# Side-chain swaps in a minibinder against a transcriptional regulator

Target, a transcriptional regulator: MPFSEGLEVVQFRDPWWITMWWPEGAVSGGPQKIVIEAAPDAPPGDVARGISTTVLRRLDLAEAVKKAQETAPASPPWRAEEGRLVELAALAGRLLGGEGVSERYLSVLCLTYRDLVDKGVQAPVPWLAERLGRKPDSVKDHLKKARREGLLTSRAGRAGGDLGERAREALEGVEGLPEEVTPTEG

Starting minibinder, 68 residues: SDADRKTLPLPFKLADGEEKVFTLDPSRPRGEYEQRDDGLVLRVRVKFNENGNIVSLELTIFDEDDLQ

Folding the sequences together gives this model.
Amino acid sequence: MPFSEGLEVVQFRDPWWITMWWPEGAVSGGPQKIVIEAAPDAPPGDVARGISTTVLRRLDLAEAVKKAQETAPASPPWRAEEGRLVELAALAGRLLGGEGVSERYLSVLCLTYRDLVDKGVQAPVPWLAERLGRKPDSVKDHLKKARREGLLTSRAGRAGGDLGERAREALEGVEGLPEEVTPTEG
Amino acid sequence: SDADRKTLPLPFKLADGEEKVFTLDPSRPRGEYEQRDDGLVLRVRVKFNENGNIVSLELTIFDEDDLQ
């Protein structure tokens, strides 16, 4: 599949299997999905009693995160890009201050937002809001405007989007766009 | 308590296969989720057996902005 399976950590609380899952990328916190279901060979009588609050209390999120981090890459994908992402946000902020909510500003905002999402930043809108000195709702409104204007597409049921042709053209006119970090070839 | 041993481990009722979505209070301690400074949404899905006991529980944690 074009999207990776991610990382799984399993805890066993007889007769229950607890599967905890993180999407592909670095582990920065708790799992994004937790599934509790009967172990394959669990006695039917034990399963019939159901999942109790004791099972939930015995769930060890801290241990699961530790194990996931030991399996995951040493640093998250976005950390190698962090300097560039900060520079993009700073550029967006300068355009916002100088031009207001212009097509150039929106195009740099969309580029930054797309890259934050694609690199696995968990909270892109608050991240941008902080660096722009704006409320998160303002950034959301700007992204909605960008989508209405065709600068950013939508991804059904998922955050992010792709740059529209207008955004790509506007970006050609923006000076000071930082270079994307290219992985070293093997 | 003893009442909690045989009932839903959550503070609400769900039908079989039903999904319920909650926005988590950002002011509460988040433990292993504290690096997420935005609103968090919990999606809960359950499966029951014939006796009304939960035999499958699925929790998905989303960024509030991902629910568009």
């Amino acid at each position: 599949m074009p999207f990776s399976e991610g990382l799984e950590v399993v805890q066993f609380r007889d007769p229950w299997w607890i599967t905890m899952w993180w999407p592909e990328g670095a582990v920065s916190g708790g799992p994004q999905k937790i599934v509790i279901e009967a172990a394959p060979d669990a006695p039917p009588g034990d399963v019939a009693r159901g999942i109790s609050t004791t099972v939930l209390r015995r769930l060890d999120l801290a241990e699961a995160v530790k194990k996931a981090q030991e399996t995951a890459p040493a640093s998250p994908p976005w950390r190698a890009e962090e300097g560039r992402l900060v520079e993009l946000a700073a550029l967006a902020g300068r355009l916002l201050g100088g031009e207001g909510v212009s097509e150039r500003y929106l195009s740099v905002l969309c580029l930054t937002y797309r890259d934050l999402v694609d690199k696995g930043v968990q909270a892109p809108v608050p991240w941008l809001a902080e660096r722009l000195g704006r409320k998160p709702d303002s950034v959301k409104d700007h992204l909605k405007k960008a989508r209405r204007e065709g600068l950013l597409t939508s991804r059904a049921g998922r955050a992010g989007g792709d740059l529209g042709e207008r955004a790509r053209e506007a970006l050609e006119g923006v000076e000071g766009l930082p270079e994307e970090v290219t992985p070293t070839e093997g | 308590s003893d009442a909690d041993r045989k009932t839903l481990p959550l503070p609400f009722k769900l039908a079989d296969g039903e999904e319920k979505v909650f926005t988590l209070d950002p002011s509460r301690p988040r433990g292993e989720y504290e690096q997420r400074d935005d609103g968090l949404v919990l999606r809960v899905r359950v499966k029951f057996n014939e006796n009304g006991n939960i035999v499958s529980l699925e929790l998905t944690i989303f960024d509030e902005d991902d629910l568009q």

The site centred on the target strand from Gln32 to Ala38 and its neighbouring loops and helices. Leu57, Leu59 and Ile61 of the binder's fifth strand made backbone hydrogen bonds with target Ile36, Ile34 and Gln32, respectively. Binder Glu58 formed a salt bridge with target Lys33, and a binder loop met target Ala48, Arg49 and Ile51.

All structures and binding effects were computed rather than measured. Each round began from the current lead, initially the starting design.

## Round 1: K13M

K13M in the binder left predicted binding essentially unchanged and was not kept. Neither lysine nor methionine at this first-strand position held a steady contact with the target.

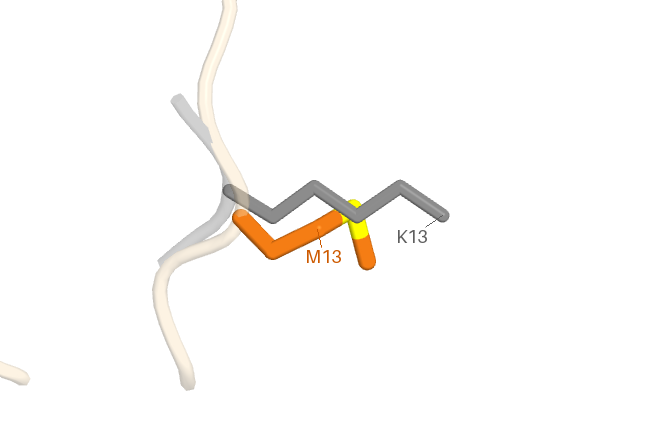
K13M (old side chain gray, new orange), with the old binder overlaid on the new pose and no target residue, otherwise blue, near enough to draw. The close-ups each come from a single predicted structure, whose polar contacts are dashed; some don't hold up in repeat predictions, and the text doesn't count them.

## Round 2: I54F

The I54F mutant looked like a large step backward in the prediction and was discarded. In the binder loop, Ile54 had packed against target Ile51 and shared a backbone hydrogen bond with it. The mutant could not be placed reliably, suggesting that the larger ring suited this junction poorly.

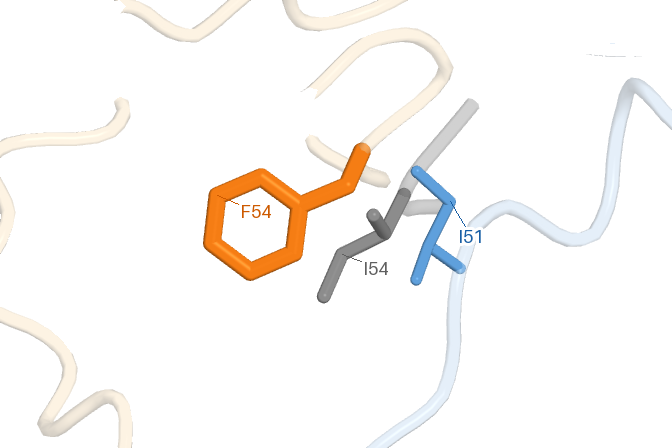
I54F beside target Ile51.

## Round 3: P9E/E18R/S56R/T60N

P9E/E18R/S56R/T60N improved predicted affinity, and the variant became the current lead. On the binder's fifth strand, Ser56 had only grazed target Glu37, whereas the longer, positive Arg56 packed against it and formed a salt bridge. Binder Glu9 and Asn60 made marginal contacts, and Arg18 no steady one. The binder also shifted, loosening its Glu32 from the target. No single swap could be credited.

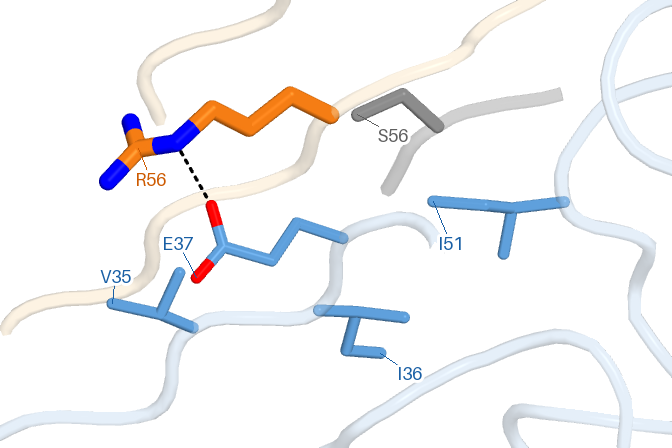
S56R with target Val35, Ile36, Glu37 and Ile51.

## Round 4: L10F/R56N

Predicted binding after L10F/R56N remained comparable, so the current lead stood. Leucine and phenylalanine at binder position 10 both rested against target Leu56. Binder Asn56 gave up the salt bridge to target Glu37, implying that the bridge was dispensable or its loss was offset.

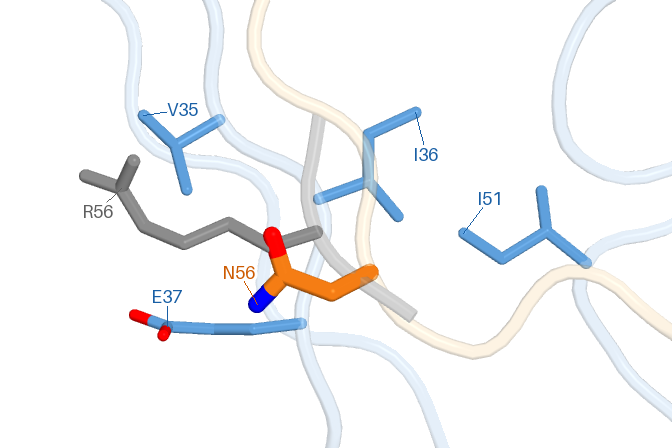
R56N with target Val35, Ile36, Glu37 and Ile51.

## Round 5: F12D/I54F/L59K/L67F

Applied to the current lead, F12D/I54F/L59K/L67F was predicted to be highly detrimental and was dropped. No reliable pose emerged. Binder Phe12 and Leu59 had both covered target Ile34, so charges at these positions probably suited the nonpolar surface badly. However, I54F had already been damaging alone. Binder Leu67 had only brushed target Arg147.

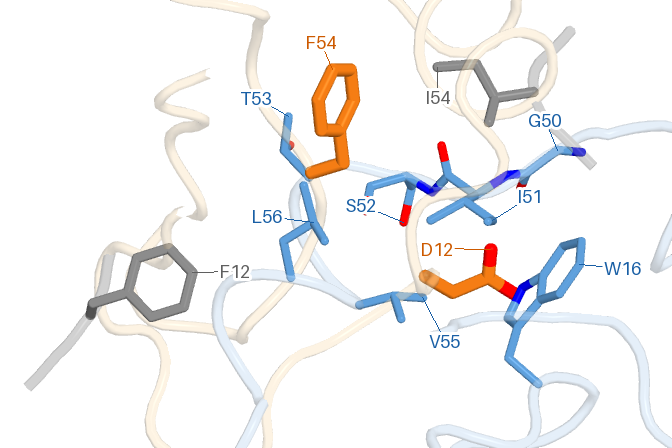
I54F and F12D overlaid on the earlier pose, with target Trp16, Gly50, Ile51, Ser52, Thr53, Val55 and Leu56.

## Round 6: K13M/P26L

With K13M/P26L, the binder was predicted to bind more tightly, and both swaps were carried forward. In a shifted pose, binder Met13 made a backbone hydrogen bond with target Gly30, whereas the lysine had merely skimmed target Leu61. Leu26, in a binder loop, lightly touched target Leu56. Since K13M alone had been neutral, the gain may have depended on P26L or the swaps of round 3.

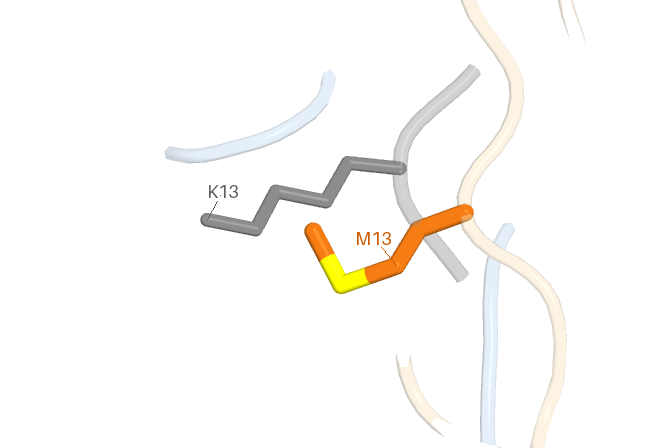
K13M, with the old binder overlaid on the new pose and no target residue near enough to draw.

## Round 7: L14D

L14D in the binder greatly strengthened predicted binding and entered the current lead. Binder Leu14 had grazed target Ser28 and Gly29, and the aspartate made no steady contact, so the benefit appeared indirect. The pose shifted, bringing binder Leu8, Pro11 and Met13 against target Thr53, Leu59 and Gly30, respectively. Aspartate's preference for water may have helped the first strand settle this way.

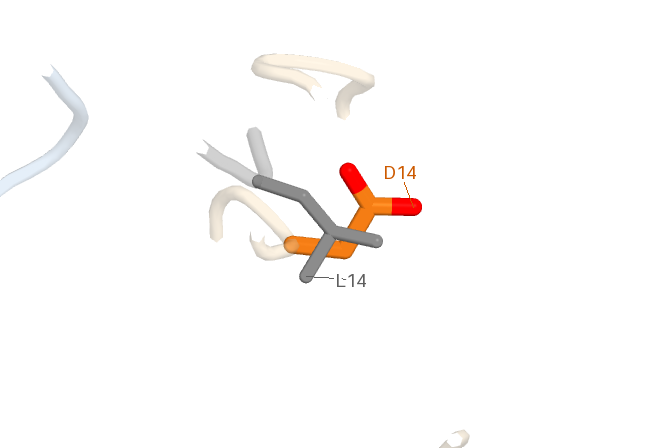
L14D, with the old binder overlaid on the new pose and no target residue within drawing range.

## Round 8: P11V/G31N

The P11V/G31N mutant looked like a major setback in the model and was rejected. The ring of binder Pro11 had lain against target Leu56 and Leu59, while valine only brushed target Leu61. Binder Leu8 and Met13 also lost contacts. Binder position 31 had no steady contact before or after, making the loss of proline the likelier cause.

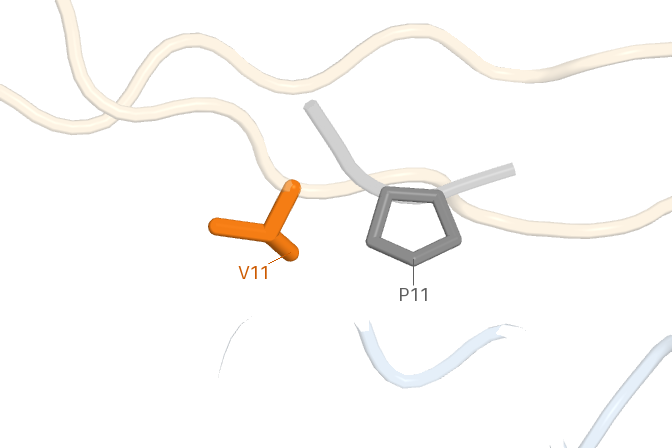
P11V, with the old binder overlaid on the new pose and no target residue near enough to draw.

## Round 9: F12H/M13H/E19D/L57F

F12H/M13H/E19D/L57F sharply weakened predicted affinity and was not kept. Binder Met13 had packed against target Gly30, Leu61 and Val65, a largely nonpolar patch that the more polar histidine abandoned. Binder Phe57 retained the backbone bond to target Ile36 but exchanged target Ile51 for Leu56. Binder positions 12 and 19 had made only faint contacts. Disturbed first-strand packing was a plausible cause, though not isolated.

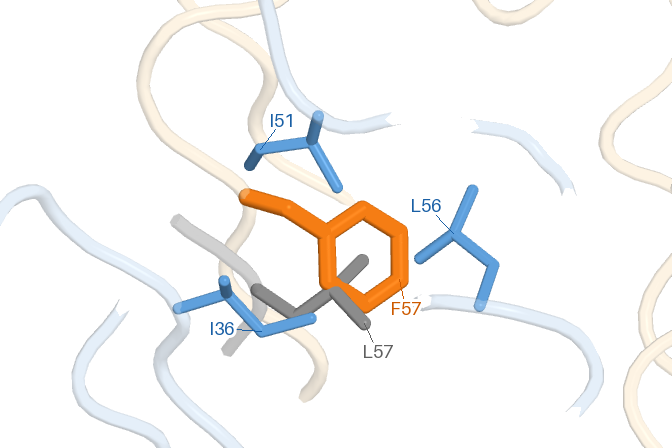
L57F with target Ile36, Ile51 and Leu56, the old binder overlaid on the new pose.

## Round 10: E19P/V55F/L57P/I61A

Predicted binding after E19P/V55F/L57P/I61A deteriorated severely, and the variant was discarded. It could not be positioned with confidence. Binder Val55, Leu57 and Ile61 had packed against target Val47, Ile36 and Gln32, respectively. Proline lacks a backbone amide hydrogen, so it may have broken the pairing with target Ile36 or, at position 19, distorted the binder's second strand.

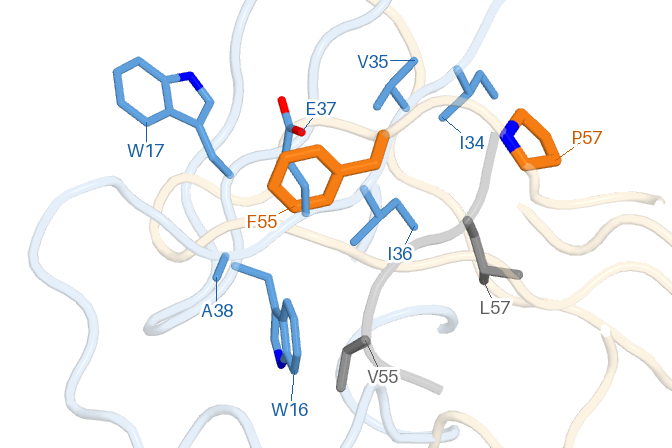
L57P and V55F overlaid on the earlier pose, with target Trp16, Trp17 and Ile34 through Ala38.

## Round 11: M13K/R56S

Applied to the current lead, M13K/R56S was predicted to be strongly detrimental and was dropped. Binder Lys13 left methionine's nonpolar patch for target Ser28 and Gly29, and binder Ser56 lost the salt bridge. Because losing that bridge had been tolerated in round 4, the charge at position 13 seemed the likelier problem in this lead.

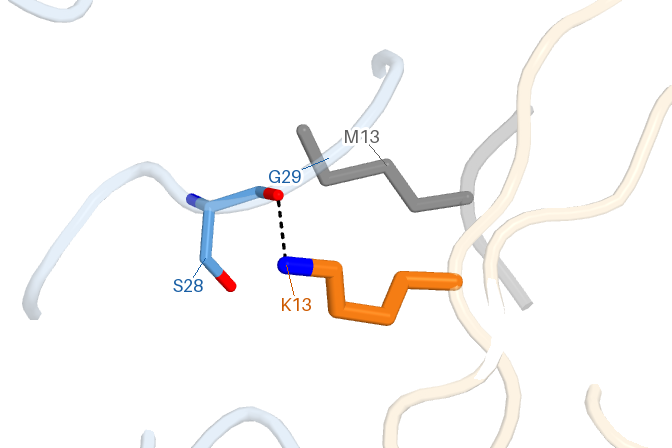
M13K with target Ser28 and Gly29, the old binder overlaid on the new pose.

## Round 12: L8M/L10I

With L8M/L10I, the binder was predicted to bind much like the current lead, which was retained. Binder Met8 covered target Thr53 and Leu56 as leucine had, and binder position 10 stayed peripheral. Both swaps preserved nonpolar character and approximate size, probably explaining the tolerance.

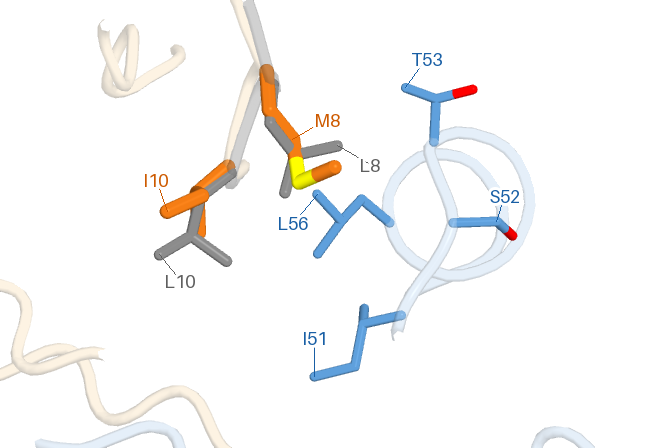
L8M/L10I with target Ile51, Ser52, Thr53 and Leu56, the old binder overlaid on the new pose.

## Round 13: I54F

I54F in this later binder weakened predicted binding and was rejected. Binder Phe54 kept the backbone bond to target Ile51 and packed against it, while binder Leu57 lost its own contact there. The ring may have displaced a more useful interaction, consistent with the poor fit inferred in round 2.

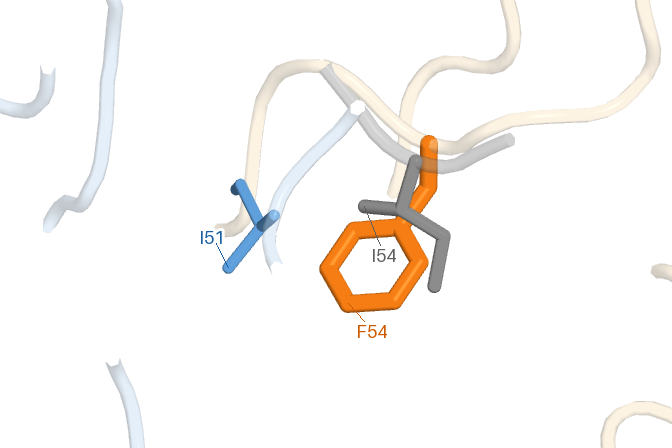
I54F with target Ile51, the old binder overlaid on the new pose.

## Round 14: F12I

The F12I mutant looked equivalent in the prediction and was not adopted. Either side chain only skimmed target Leu61, suggesting that this binder position did not need an aromatic ring.

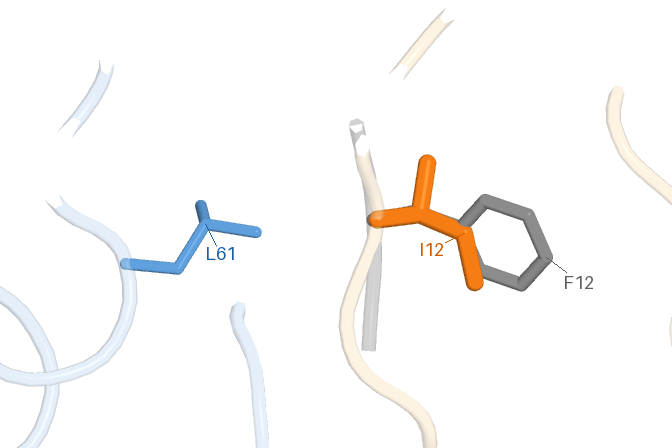
F12I with target Leu61, the old binder overlaid on the new pose.

## Round 15: E9P/R56S

E9P/R56S left predicted affinity about the same, and the current lead stood. Binder Ser56 lost the bridge to target Glu37, while binder Pro9 gained packing against target Thr53. Either the changes cancelled or neither mattered much.

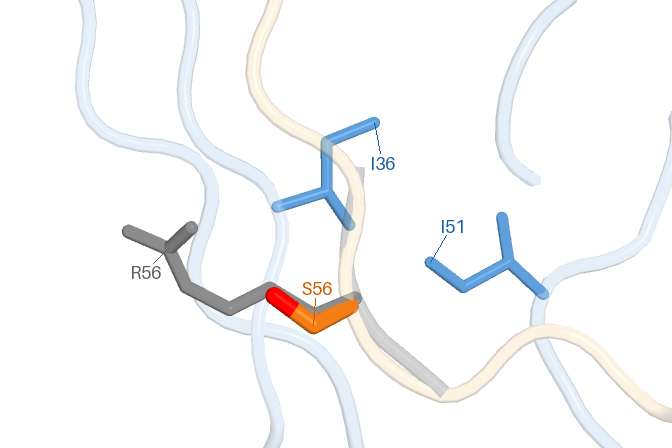
R56S with target Ile36 and Ile51, the old binder overlaid on the new pose.

## Round 16: L10V/L57F/L59I/N60Q

Predicted binding after L10V/L57F/L59I/N60Q deteriorated, and the swaps were dropped. Binder positions 57 and 59 kept their backbone bonds, but Phe57 lost packing against target Ile51. Binder Gln60 only grazed target Lys33, where asparagine had packed, and binder Val10 had no steady contact. Side-chain fit thus appeared to matter even with the strands paired.

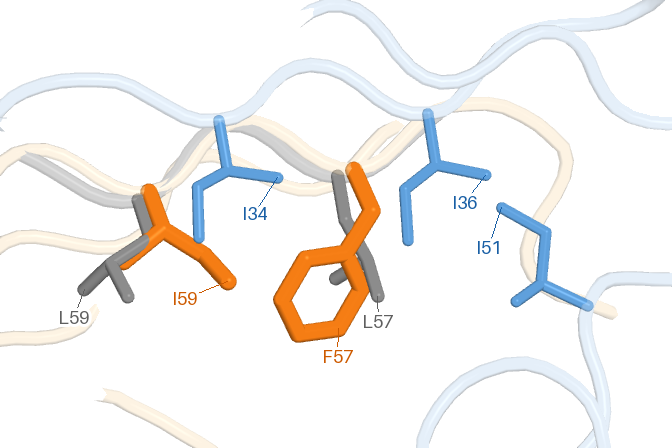
L57F and L59I with target Ile34, Ile36 and Ile51, the old binder overlaid on the new pose.

## Round 17: P11V/R56E

Applied to the current lead, P11V/R56E was predicted to be highly detrimental and was rejected. Binder Val11 again left target Leu56 and Leu59, and binder Met13 lost its patch. Binder Glu56 placed a negative charge near target Glu37, so repulsion may have compounded the lost packing.

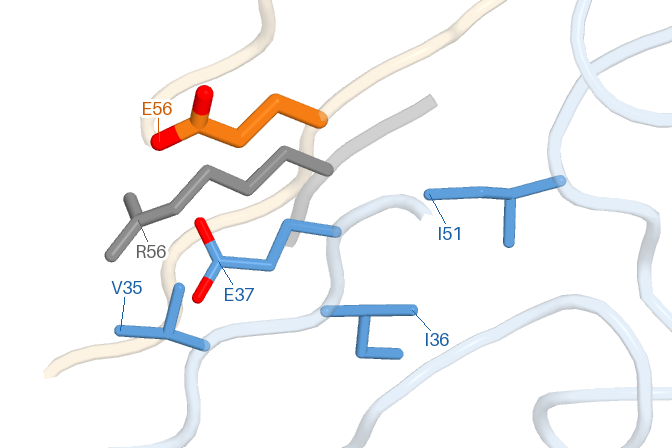
R56E with target Val35, Ile36, Glu37 and Ile51, the old binder overlaid on the new pose.

## Round 18: P11M/I61T

With P11M/I61T, the binder was predicted to bind far more loosely, and neither swap was kept. Flexible methionine did not reproduce the packing of binder Pro11, and binder Leu8 and Met13 again lost contacts. The smaller binder Thr61 kept its backbone bond to target Gln32 but no longer packed against it. Either swap could have contributed.

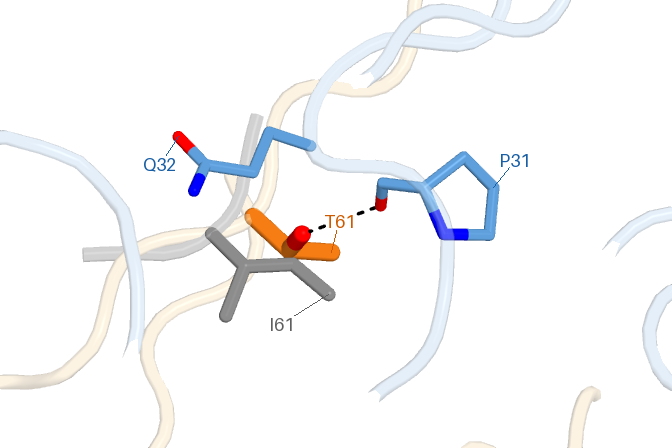
I61T with target Pro31 and Gln32, the old binder overlaid on the new pose.

## Final design: P9E/K13M/L14D/E18R/P26L/S56R/T60N

The best design, reached in round 7, was predicted to bind far better than the start.

Final sequence: SDADRKTLELPFMDADGREKVFTLDLSRPRGEYEQRDDGLVLRVRVKFNENGNIVRLELNIFDEDDLQ

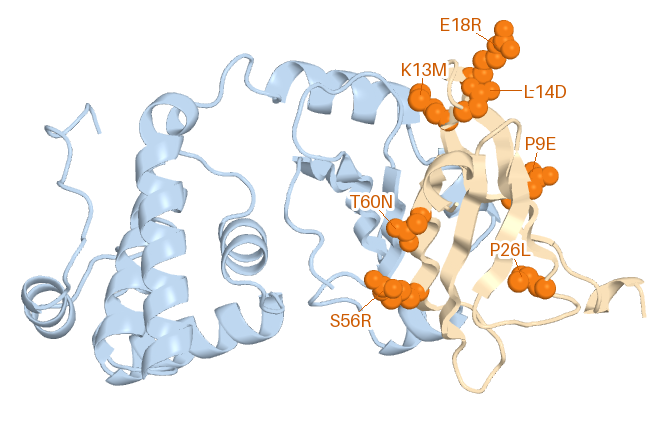
The final complex, with the target pale blue, the binder pale orange and side chains that differ from the start as orange spheres.

The predictions favored a binder strand paired with the target's, with aliphatic Leu57, Leu59 and Ile61 against target Ile36, Ile34 and Gln32. Binder Glu58 faced target Lys33, and binder Asn49 and Asn53 bonded to the backbone of target Ala48, although these three binder residues were never varied. Arginine at binder position 56 complemented target Glu37, but neutral polar residues were tolerated there in some combinations.

They also favored nonpolar packing by binder Leu8, Pro11 and Met13 across target Thr53, Leu56, Leu59, Leu61 and Val65. Aspartate was strongly preferred to leucine at binder position 14, despite making no steady contact itself.

The clearest binder residue to avoid was phenylalanine at 54. Combined swaps also argued, less directly, against replacing Pro11 or Met13, placing proline or phenylalanine at 57, putting charges against target Ile34, or setting an acid opposite target Glu37.